# Designing an antibody Fv against an AhpC/TSA domain protein

The target was an alkyl hydroperoxide reductase subunit C/thiol specific antioxidant (AhpC/TSA) domain-containing protein from Planctomycetota, possibly just one domain of it. The site spanned strands, helices and loops, with both hydrophobic and charged side chains.

Target sequence: MIFARNIDSSLTSLVKKIDAATKANSSAKMGSFVVFLASDDDAKKMEVSLPEYAKKENIKSVVLAIDNVAGPQAYNIAKDAEVTVVLYNKRTVKANYAFRKGELNEKAVEAIVKDIPKILEKDEKK

Starting Fv: VH: EVQLVQSGAEVKKPGESLKISCKGSGYSFLFYFTGWVRQMPGKGLEWMGLIYPLYDNTEYSPSFQGQVTISADKSITTAYLQWSSLKASDTAMYYCARLTKYSAGEGLSWGQGTLVTVSS VL: DIVMTQTPLSSPVTLGQPASISCRSSQSLDDGYPGGGLSWLQQRPGQPPRLLIYEDSLRASGVPDRFSGSGAGTDFTLKISRVEAEDVGVYYCMQHDPFLRTFGGGTKVEIK

The predicted pose of the binder on its target:
Amino acid sequence: MIFARNIDSSLTSLVKKIDAATKANSSAKMGSFVVFLASDDDAKKMEVSLPEYAKKENIKSVVLAIDNVAGPQAYNIAKDAEVTVVLYNKRTVKANYAFRKGELNEKAVEAIVKDIPKILEKDEKK
Amino acid sequence: EVQLVQSGAEVKKPGESLKISCKGSGYSFLFYFTGWVRQMPGKGLEWMGLIYPLYDNTEYSPSFQGQVTISADKSITTAYLQWSSLKASDTAMYYCARLTKYSAGEGLSWGQGTLVTVSS
Amino acid sequence: DIVMTQTPLSSPVTLGQPASISCRSSQSLDDGYPGGGLSWLQQRPGQPPRLLIYEDSLRASGVPDRFSGSGAGTDFTLKISRVEAEDVGVYYCMQHDPFLRTFGGGTKVEIK
Repeated sequence: MIFARNIDSSLTSLVKKIDAATKANSSAKMGSFVVFLASDDDAKKMEVSLPEYAKKENIKSVVLAIDNVAGPQAYNIAKDAEVTVVLYNKRTVKANYAFRKGELNEKAVEAIVKDIPKILEKDEKK
Repeated sequence: EVQLVQSGAEVKKPGESLKISCKGSGYSFLFYFTGWVRQMPGKGLEWMGLIYPLYDNTEYSPSFQGQVTISADKSITTAYLQWSSLKASDTAMYYCARLTKYSAGEGLSWGQGTLVTVSS
Repeated sequence: DIVMTQTPLSSPVTLGQPASISCRSSQSLDDGYPGGGLSWLQQRPGQPPRLLIYEDSLRASGVPDRFSGSGAGTDFTLKISRVEAEDVGVYYCMQHDPFLRTFGGGTKVEIK
């Protein structure tokens, strides 16, 4: 799960790498989501722009969603978190990241991508 | 207003094909999963599978893999559930539902159901 | 594959009295999300299912506050504080996996 408020080059880099990993690990039933947190007005614009964004960036596996600026209530997404990333197996969270505006960079993207194998294995004990 | 309107009741014979529909309105059809649920007469709810219309991605419950086909027509915001050869055991009520892709939360909405009767 | 087991199968209740429905999962539903992975559905006679409770305890829009959900892990409870005639129907728990849903067997609530 990726929660994001704005699209920039760092987010796009992350999303494309997650998309490729999702496709490569379909046999392990890997799923991935990007939820854009937007005002009602911005959400209407995104309904038009996100299909074109997916086409332009060749995104074919990551599920794209739009939600209000608070996001799902149970996730308690911080208002100042520009990007929040949760890596989980269907049963267990394996990693959790939160980034304020400008904090998501290529080192962070690489760290998140290096954690992807954790959600593909049964990493319980040993 | 979110609405899912399903096609009307069907009476069929074993071996016939069938395609039932679920038209979504009042929301961005491309960005929500549409799921299908079976309810056999006097029985509980059974999950069949879903589609993500933006990519035409489908996932099936193991019990229904290879038994039905889920598809969508994005131009008319409609999902479909389809059998190539009906069996008497396919007699049931079929519901479609709009799902949020990351939870069963507040976005969950149901169609009115389509009764399918398959009798010899 | 998560198995959801509901008890009781039938709950005859005197009008105005409380009802309590249990749901147990074969595996923990604590998926690392705050809030939880369990929903409760109501199906009135002859009607489609309706969402009552999501994320273990959150009421859906338009659901009266006499309905409450609680629990965590493998054990969950739906309570109706004062059963009304309109509450007659079958109640299902459902675990929410984005790609696979699993339902409990249902609990019939009826007025005796």

Every structure and outcome here was computed, and none was verified by experiment. Binder residues carry H: (heavy chain) or L: (light chain), and target residues have no prefix. Numbering is sequential along each chain. Each round applied replacements to the incumbent, the best design so far. Initially this was the starting Fv, which could not be placed reliably on the target.

## Round 1

The CDR-H2 replacement H:p.Leu54Lys was predicted to be deleterious and was discarded. It exchanged a hydrophobic side chain for a flexible, positive one. Neither version had a dependable pose, so contacts could not explain the loss.

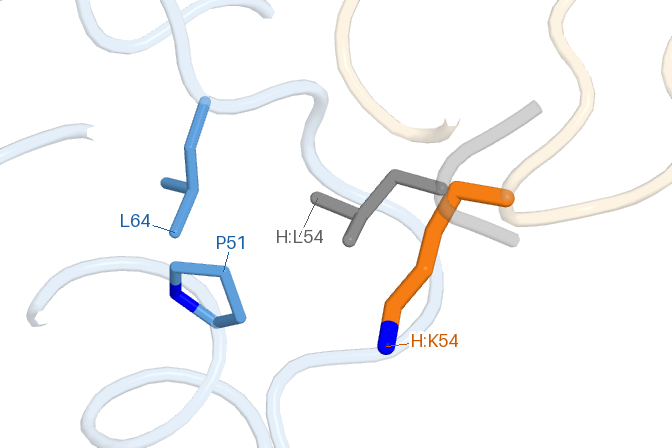
H:p.Leu54Lys is shown with the old side chain gray, the new one orange, and target Pro51 and Leu64 blue. Each close-up shows one of several predicted models, with close polar atoms joined by dashes; a bond that most other predictions lack is treated as absent in the text.

## Round 2

With H:p.Lys101Arg + L:p.Asp31Glu, in CDR-H3 and CDR-L1, predicted binding was essentially unchanged. Both replacements preserved charge while lengthening the side chain. The Fv's placement remained uncertain, and the starting design stayed the incumbent.

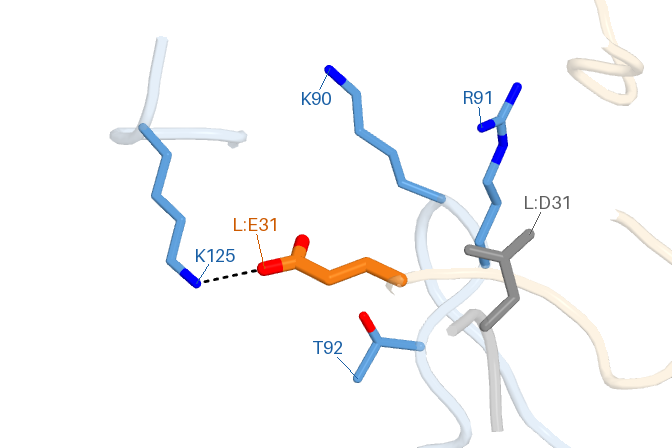
L:p.Asp31Glu is shown with target Lys90, Arg91, Thr92 and Lys125.

## Round 3

H:p.Phe31Glu + L:p.Asp30Tyr, in CDR-H1 and CDR-L1, reduced predicted binding and was dropped. The heavy chain traded an aromatic ring for a carboxylate, and the light chain did the reverse. With no trustworthy pose and no separate tests, neither replacement could be blamed.

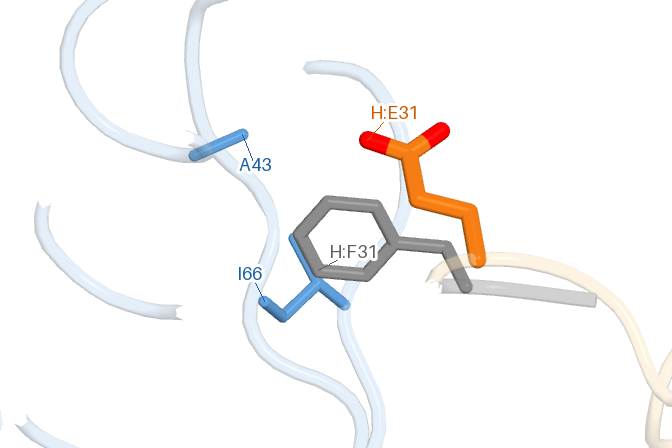
H:p.Phe31Glu appears with target Ala43 and Ile66, the old binder laid onto the new pose.

## Round 4

In CDR-H2, H:p.Asn57Asp was predicted to be neutral. The variant could be placed on the target, with H:Asp57 just grazing Lys60. Their opposite charges formed no salt bridge, which may explain the lack of gain. The incumbent stood.

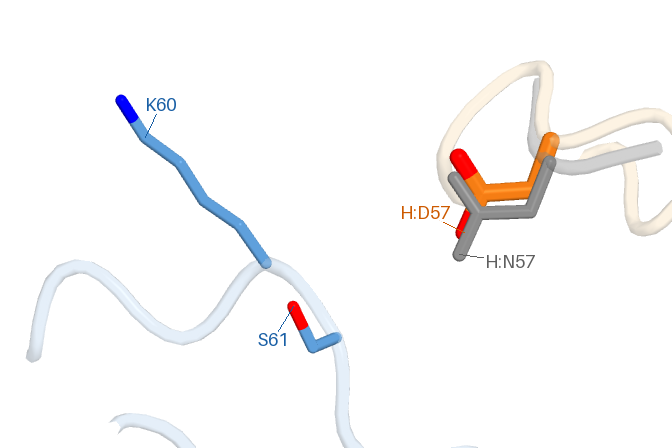
H:p.Asn57Asp is drawn beside target Lys60 and Ser61.

## Round 5

H:p.Leu30Ile + H:p.Tyr52Phe, in CDR-H1 and CDR-H2, was predicted to be tolerated, without benefit. In the variant, H:Ile30 rested against Pro51 and H:Phe52 against Val63. These were reasonable hydrophobic pairings, but the incumbent offered no reliable contacts for comparison. Neither replacement was kept.

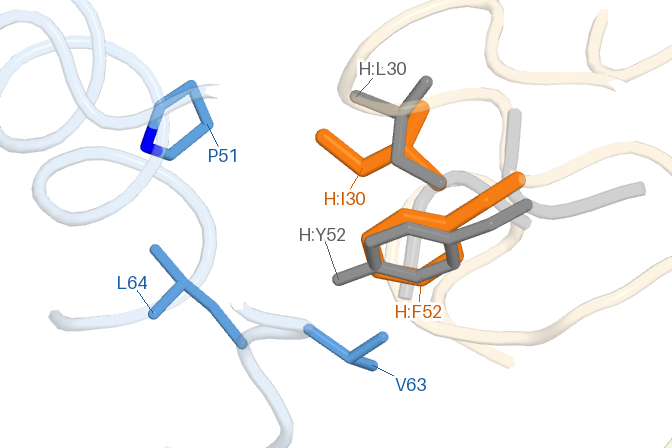
H:p.Tyr52Phe and H:p.Leu30Ile are shown with target Pro51, Val63 and Leu64.

## Round 6

H:p.Ser28Ala + H:p.Leu54Phe + L:p.Asp31Glu was predicted to be advantageous and became the incumbent, now with a defined pose. H:Ala28 in CDR-H1 lay against Glu47, while H:Phe54 in CDR-H2 covered Pro51 and Ala54. L:Glu31 in CDR-L1 touched Lys90, although it also approached the similarly charged Glu124.

The small, nonpolar side chains of Pro51 and Ala54 offered a helical surface suited to an aromatic ring. A hydrophobic preference there would also fit the loss with lysine in round 1. This remained an inference, since the three replacements arrived together.

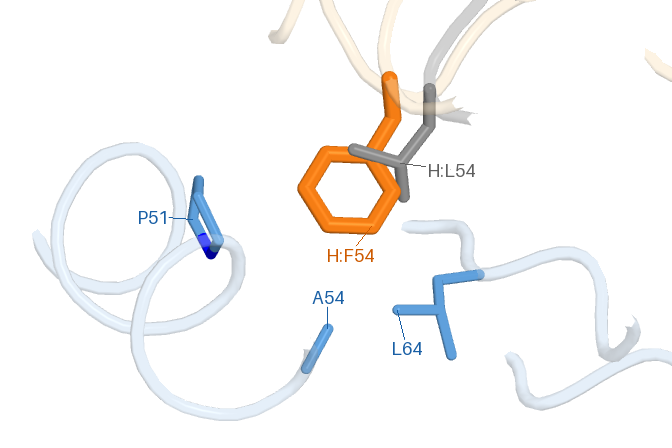
H:p.Leu54Phe is shown with target Pro51, Ala54 and Leu64.

## Round 7

Predicted binding was improved by H:p.Gly107Asn in CDR-H3, which was carried forward. The glycine had made no consistent target contact, whereas H:Asn107 brushed Asp67. An amide can donate a hydrogen bond to a carboxylate, but this light touch alone hardly explained the gain. Replacing glycine may also have restrained the loop.

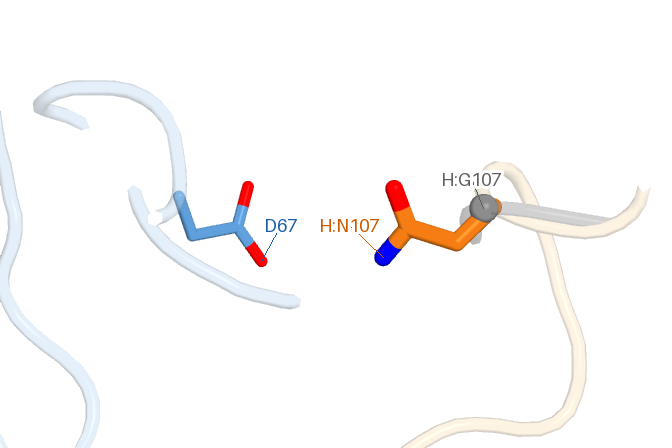
H:p.Gly107Asn is drawn beside target Asp67.

## Round 8

The design carrying H:p.Tyr55Arg + H:p.Glu106His was predicted to bind more tightly and took over as incumbent. In CDR-H2, H:Tyr55 had lain along Lys60, Ser61 and Val62, hydrogen bonding to the backbone of Ser61 and Val62. H:Arg55 stayed against Lys60 and bonded to the backbone of Ile59, Lys60 and Val62. Arginine's guanidinium group suits exposed backbone carbonyls, even near a lysine.

In CDR-H3, H:Glu106 had lacked a stable partner. H:His106 nestled against Asp67 and Pro72 and hydrogen bonded to Asp67, and removing the glutamate may have eased charge repulsion. Elsewhere, H:Asn107 gained a hydrogen bond to Asp67, and H:Phe31 met Ile66. The benefit could not be divided between the replacements.

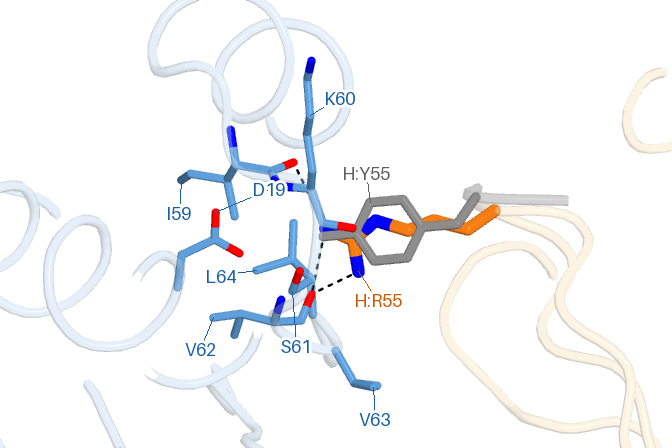
H:p.Tyr55Arg appears with target Asp19 and the stretch from Ile59 to Leu64.

## Round 9

H:p.Ser103Leu + H:p.His106Lys, both in CDR-H3, was predicted to be severely damaging and was rejected. H:Ser103 had only skimmed Pro72, while H:His106 had engaged Asp67 and Pro72. The variant had no reliable pose at all. Lysine might seem a natural partner for Asp67, but it lacks histidine's flat ring and bonding geometry, and leucine might have crowded the loop. Either or both could have been responsible.

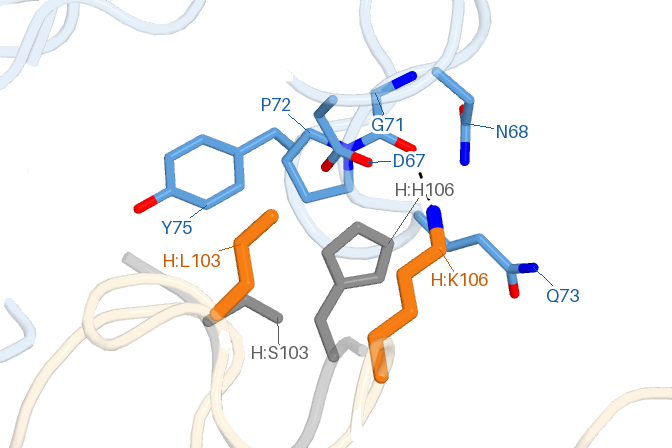
H:p.His106Lys and H:p.Ser103Leu are shown with target residues including Asp67, Pro72 and Tyr75.

## Round 10

L:p.Tyr33Gly in CDR-L1 was predicted to be beneficial and was retained. The tyrosine had leaned on Tyr88, whereas L:Gly33 hydrogen bonded to Arg91 through its backbone. The backbone of L:Leu29 also gained a bond to Arg91, and L:Asp30 settled against Lys90 and Arg91. Losing the bulky ring, together with glycine's flexibility, probably let the loop fit this basic patch more closely.

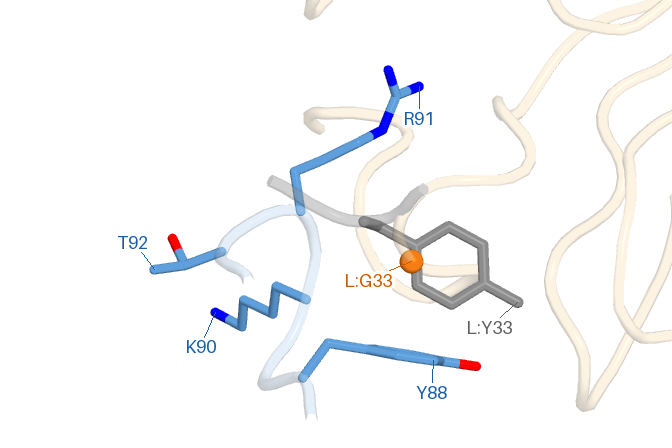
L:p.Tyr33Gly is drawn with target Tyr88, Lys90, Arg91 and Thr92.

## Round 11

With H:p.Tyr102Asn + H:p.Asn107Arg in CDR-H3, the Fv was expected to be a much weaker binder, so the incumbent remained. H:Tyr102 had sat among Met1, Phe33, Val35 and Pro72, hydrogen bonding to Asp67 and, through its backbone, to Tyr75. H:Asn107 had also bonded to Asp67.

The variant could no longer be positioned with confidence. Asparagine was probably too small and polar to fill the tyrosine's place, and arginine may have been too long for H:107, although neither effect was isolated.

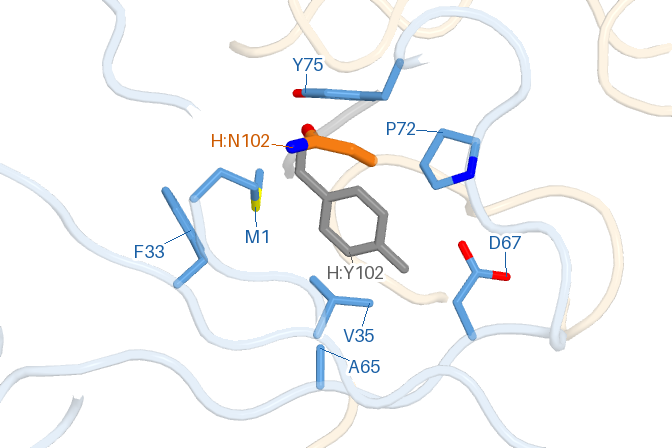
H:p.Tyr102Asn appears with target residues including Met1, Phe33, Val35, Asp67 and Pro72.

## Round 12

The CDR-H3 pair H:p.Lys101Ile + H:p.Tyr102Ile greatly reduced predicted binding and was discarded. H:Ile101 kept the lysine's contact with Phe33 and added Val63 and Ala65. H:Ile102 still touched Met1, Phe33 and Pro72, but lost Val35 and the hydrogen bonds to Asp67 and Tyr75. Farther away, H:Phe33 left Val63, L:Leu29 lost its bond to Arg91, and L:Asp30 left Lys90.

Together with round 11, this suggested that H:102 needed tyrosine's combination of ring and hydroxyl, though each round included a second replacement.

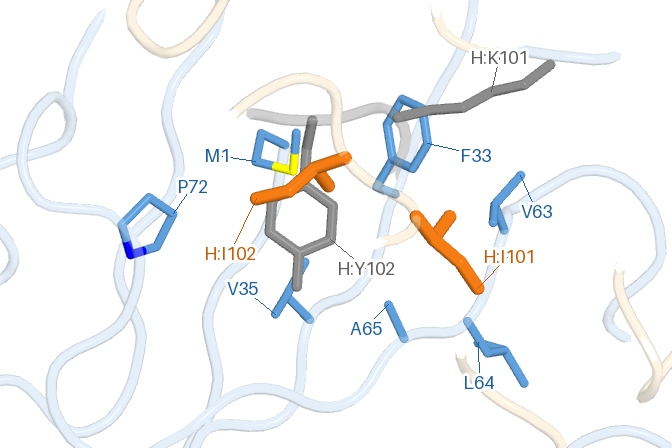
H:p.Tyr102Ile and H:p.Lys101Ile are shown with target residues including Met1, Phe33, Val63, Ala65 and Pro72.

## Round 13

After H:p.Tyr32Phe + H:p.Lys101Tyr, in CDR-H1 and CDR-H3, the design was predicted to bind more weakly and was set aside. H:Tyr32 had hydrogen bonded to the backbone of Ile66, which H:Phe32 scarcely reached. H:Tyr101 contacted Phe33 as the lysine had, and L:Gly33 gained a backbone-to-backbone hydrogen bond with Lys90. The missing hydroxyl at H:32 was a plausible cause, but a cost from the ring at H:101 could not be excluded.

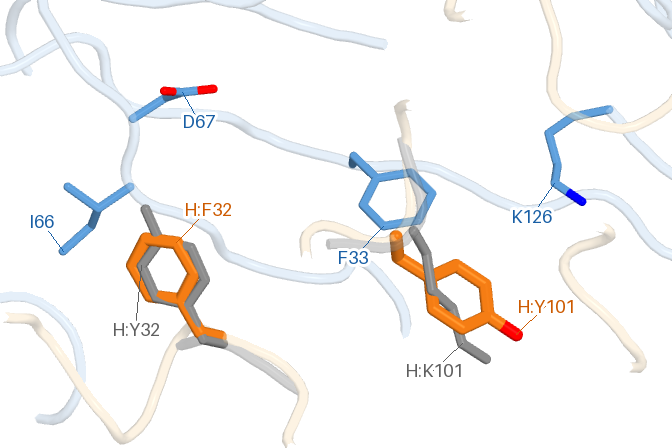
H:p.Lys101Tyr and H:p.Tyr32Phe are drawn with target Phe33, Ile66, Asp67 and Lys126.

## Round 14

H:p.Asp56Gly in CDR-H2 was predicted to be neutral and was not adopted. Neither residue made lasting contact with the target, consistent with a position that contributed little. Elsewhere, Arg91 gained a salt bridge with L:Asp30 and lost its bond to the L:Leu29 backbone, changes that may have offset each other.

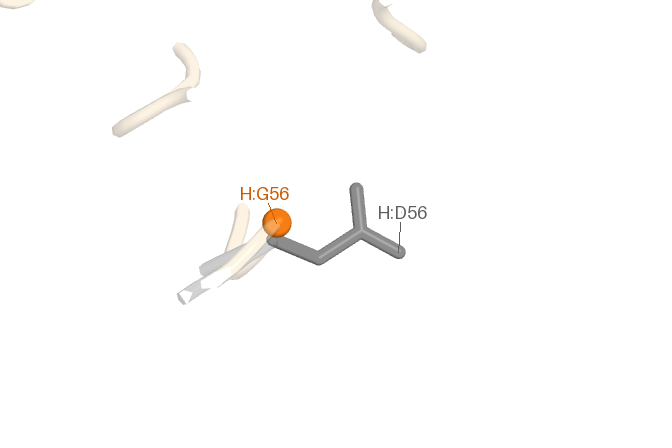
H:p.Asp56Gly is shown with no target residue close enough to draw.

## Round 15

In CDR-L2, L:p.Glu55Leu was predicted to be damaging, leaving the incumbent in place. L:Glu55 had hydrogen bonded to the backbone of Ala74, whereas leucine could only rest against that residue. H:Ser103 gained packing against Pro72, but L:Leu29 lost its bond to Arg91 and L:Asp30 its contact with Lys90. The glutamate's polar contact may have helped position the light chain.

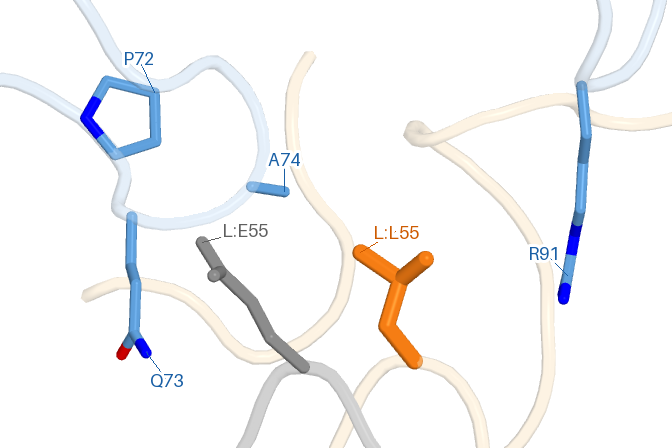
L:p.Glu55Leu appears with target Pro72, Gln73, Ala74 and Arg91.

## The resulting design

The best design came from round 10 and carried H:p.Ser28Ala + H:p.Leu54Phe + H:p.Tyr55Arg + H:p.Glu106His + H:p.Gly107Asn + L:p.Asp31Glu + L:p.Tyr33Gly. It was expected to be a far stronger binder than the starting Fv, with moderate confidence in its modelled interface.

Final Fv: VH: EVQLVQSGAEVKKPGESLKISCKGSGYAFLFYFTGWVRQMPGKGLEWMGLIYPFRDNTEYSPSFQGQVTISADKSITTAYLQWSSLKASDTAMYYCARLTKYSAGHNLSWGQGTLVTVSS VL: DIVMTQTPLSSPVTLGQPASISCRSSQSLDEGGPGGGLSWLQQRPGQPPRLLIYEDSLRASGVPDRFSGSGAGTDFTLKISRVEAEDVGVYYCMQHDPFLRTFGGGTKVEIK

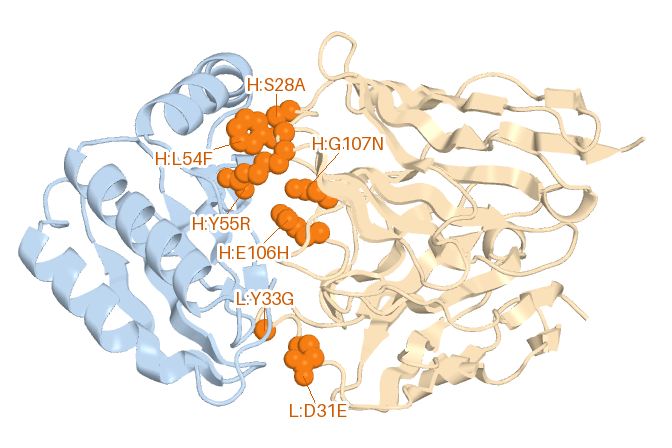
The whole final complex is shown with the target pale blue, the binder pale orange, and side chains that differ from the start as orange spheres.

## What the predictions favored

In CDR-H3, the predictions favored tyrosine at H:102, with its ring among Met1, Phe33, Val35 and Pro72 and its hydroxyl bonded to Asp67. Moderately sized hydrogen bond donors, H:His106 and H:Asn107, also suited Asp67.

The other heavy-chain loops paired hydrophobic cover with backbone recognition. Aromatic H:Phe31 and H:Phe54 covered the helix around Pro51, small H:Ala28 fitted against Glu47 and Ile66, and H:Phe33 and H:Tyr52 met Val63. H:Tyr32, H:Tyr52 and H:Arg55 supplied hydrogen bonds to the target backbone between Ile59 and Ile66.

On the light chain, glycine was favored over tyrosine at L:33, beside Arg91. Acidic side chains complemented this basic patch, with salt bridges from L:Glu31 to Lys90 and from L:Asp56 to Arg91, while polar L:Glu55 held the Ala74 backbone.

The predictions disfavored lysine at H:54 and leucine at L:55. Less certainly, because the replacements came in pairs, they disfavored glutamate at H:31, loss of tyrosine at H:32 or H:102, and long positive side chains at H:106 or H:107. Designs that traded interface hydrogen bonds for purely hydrophobic contact were predicted to bind more weakly.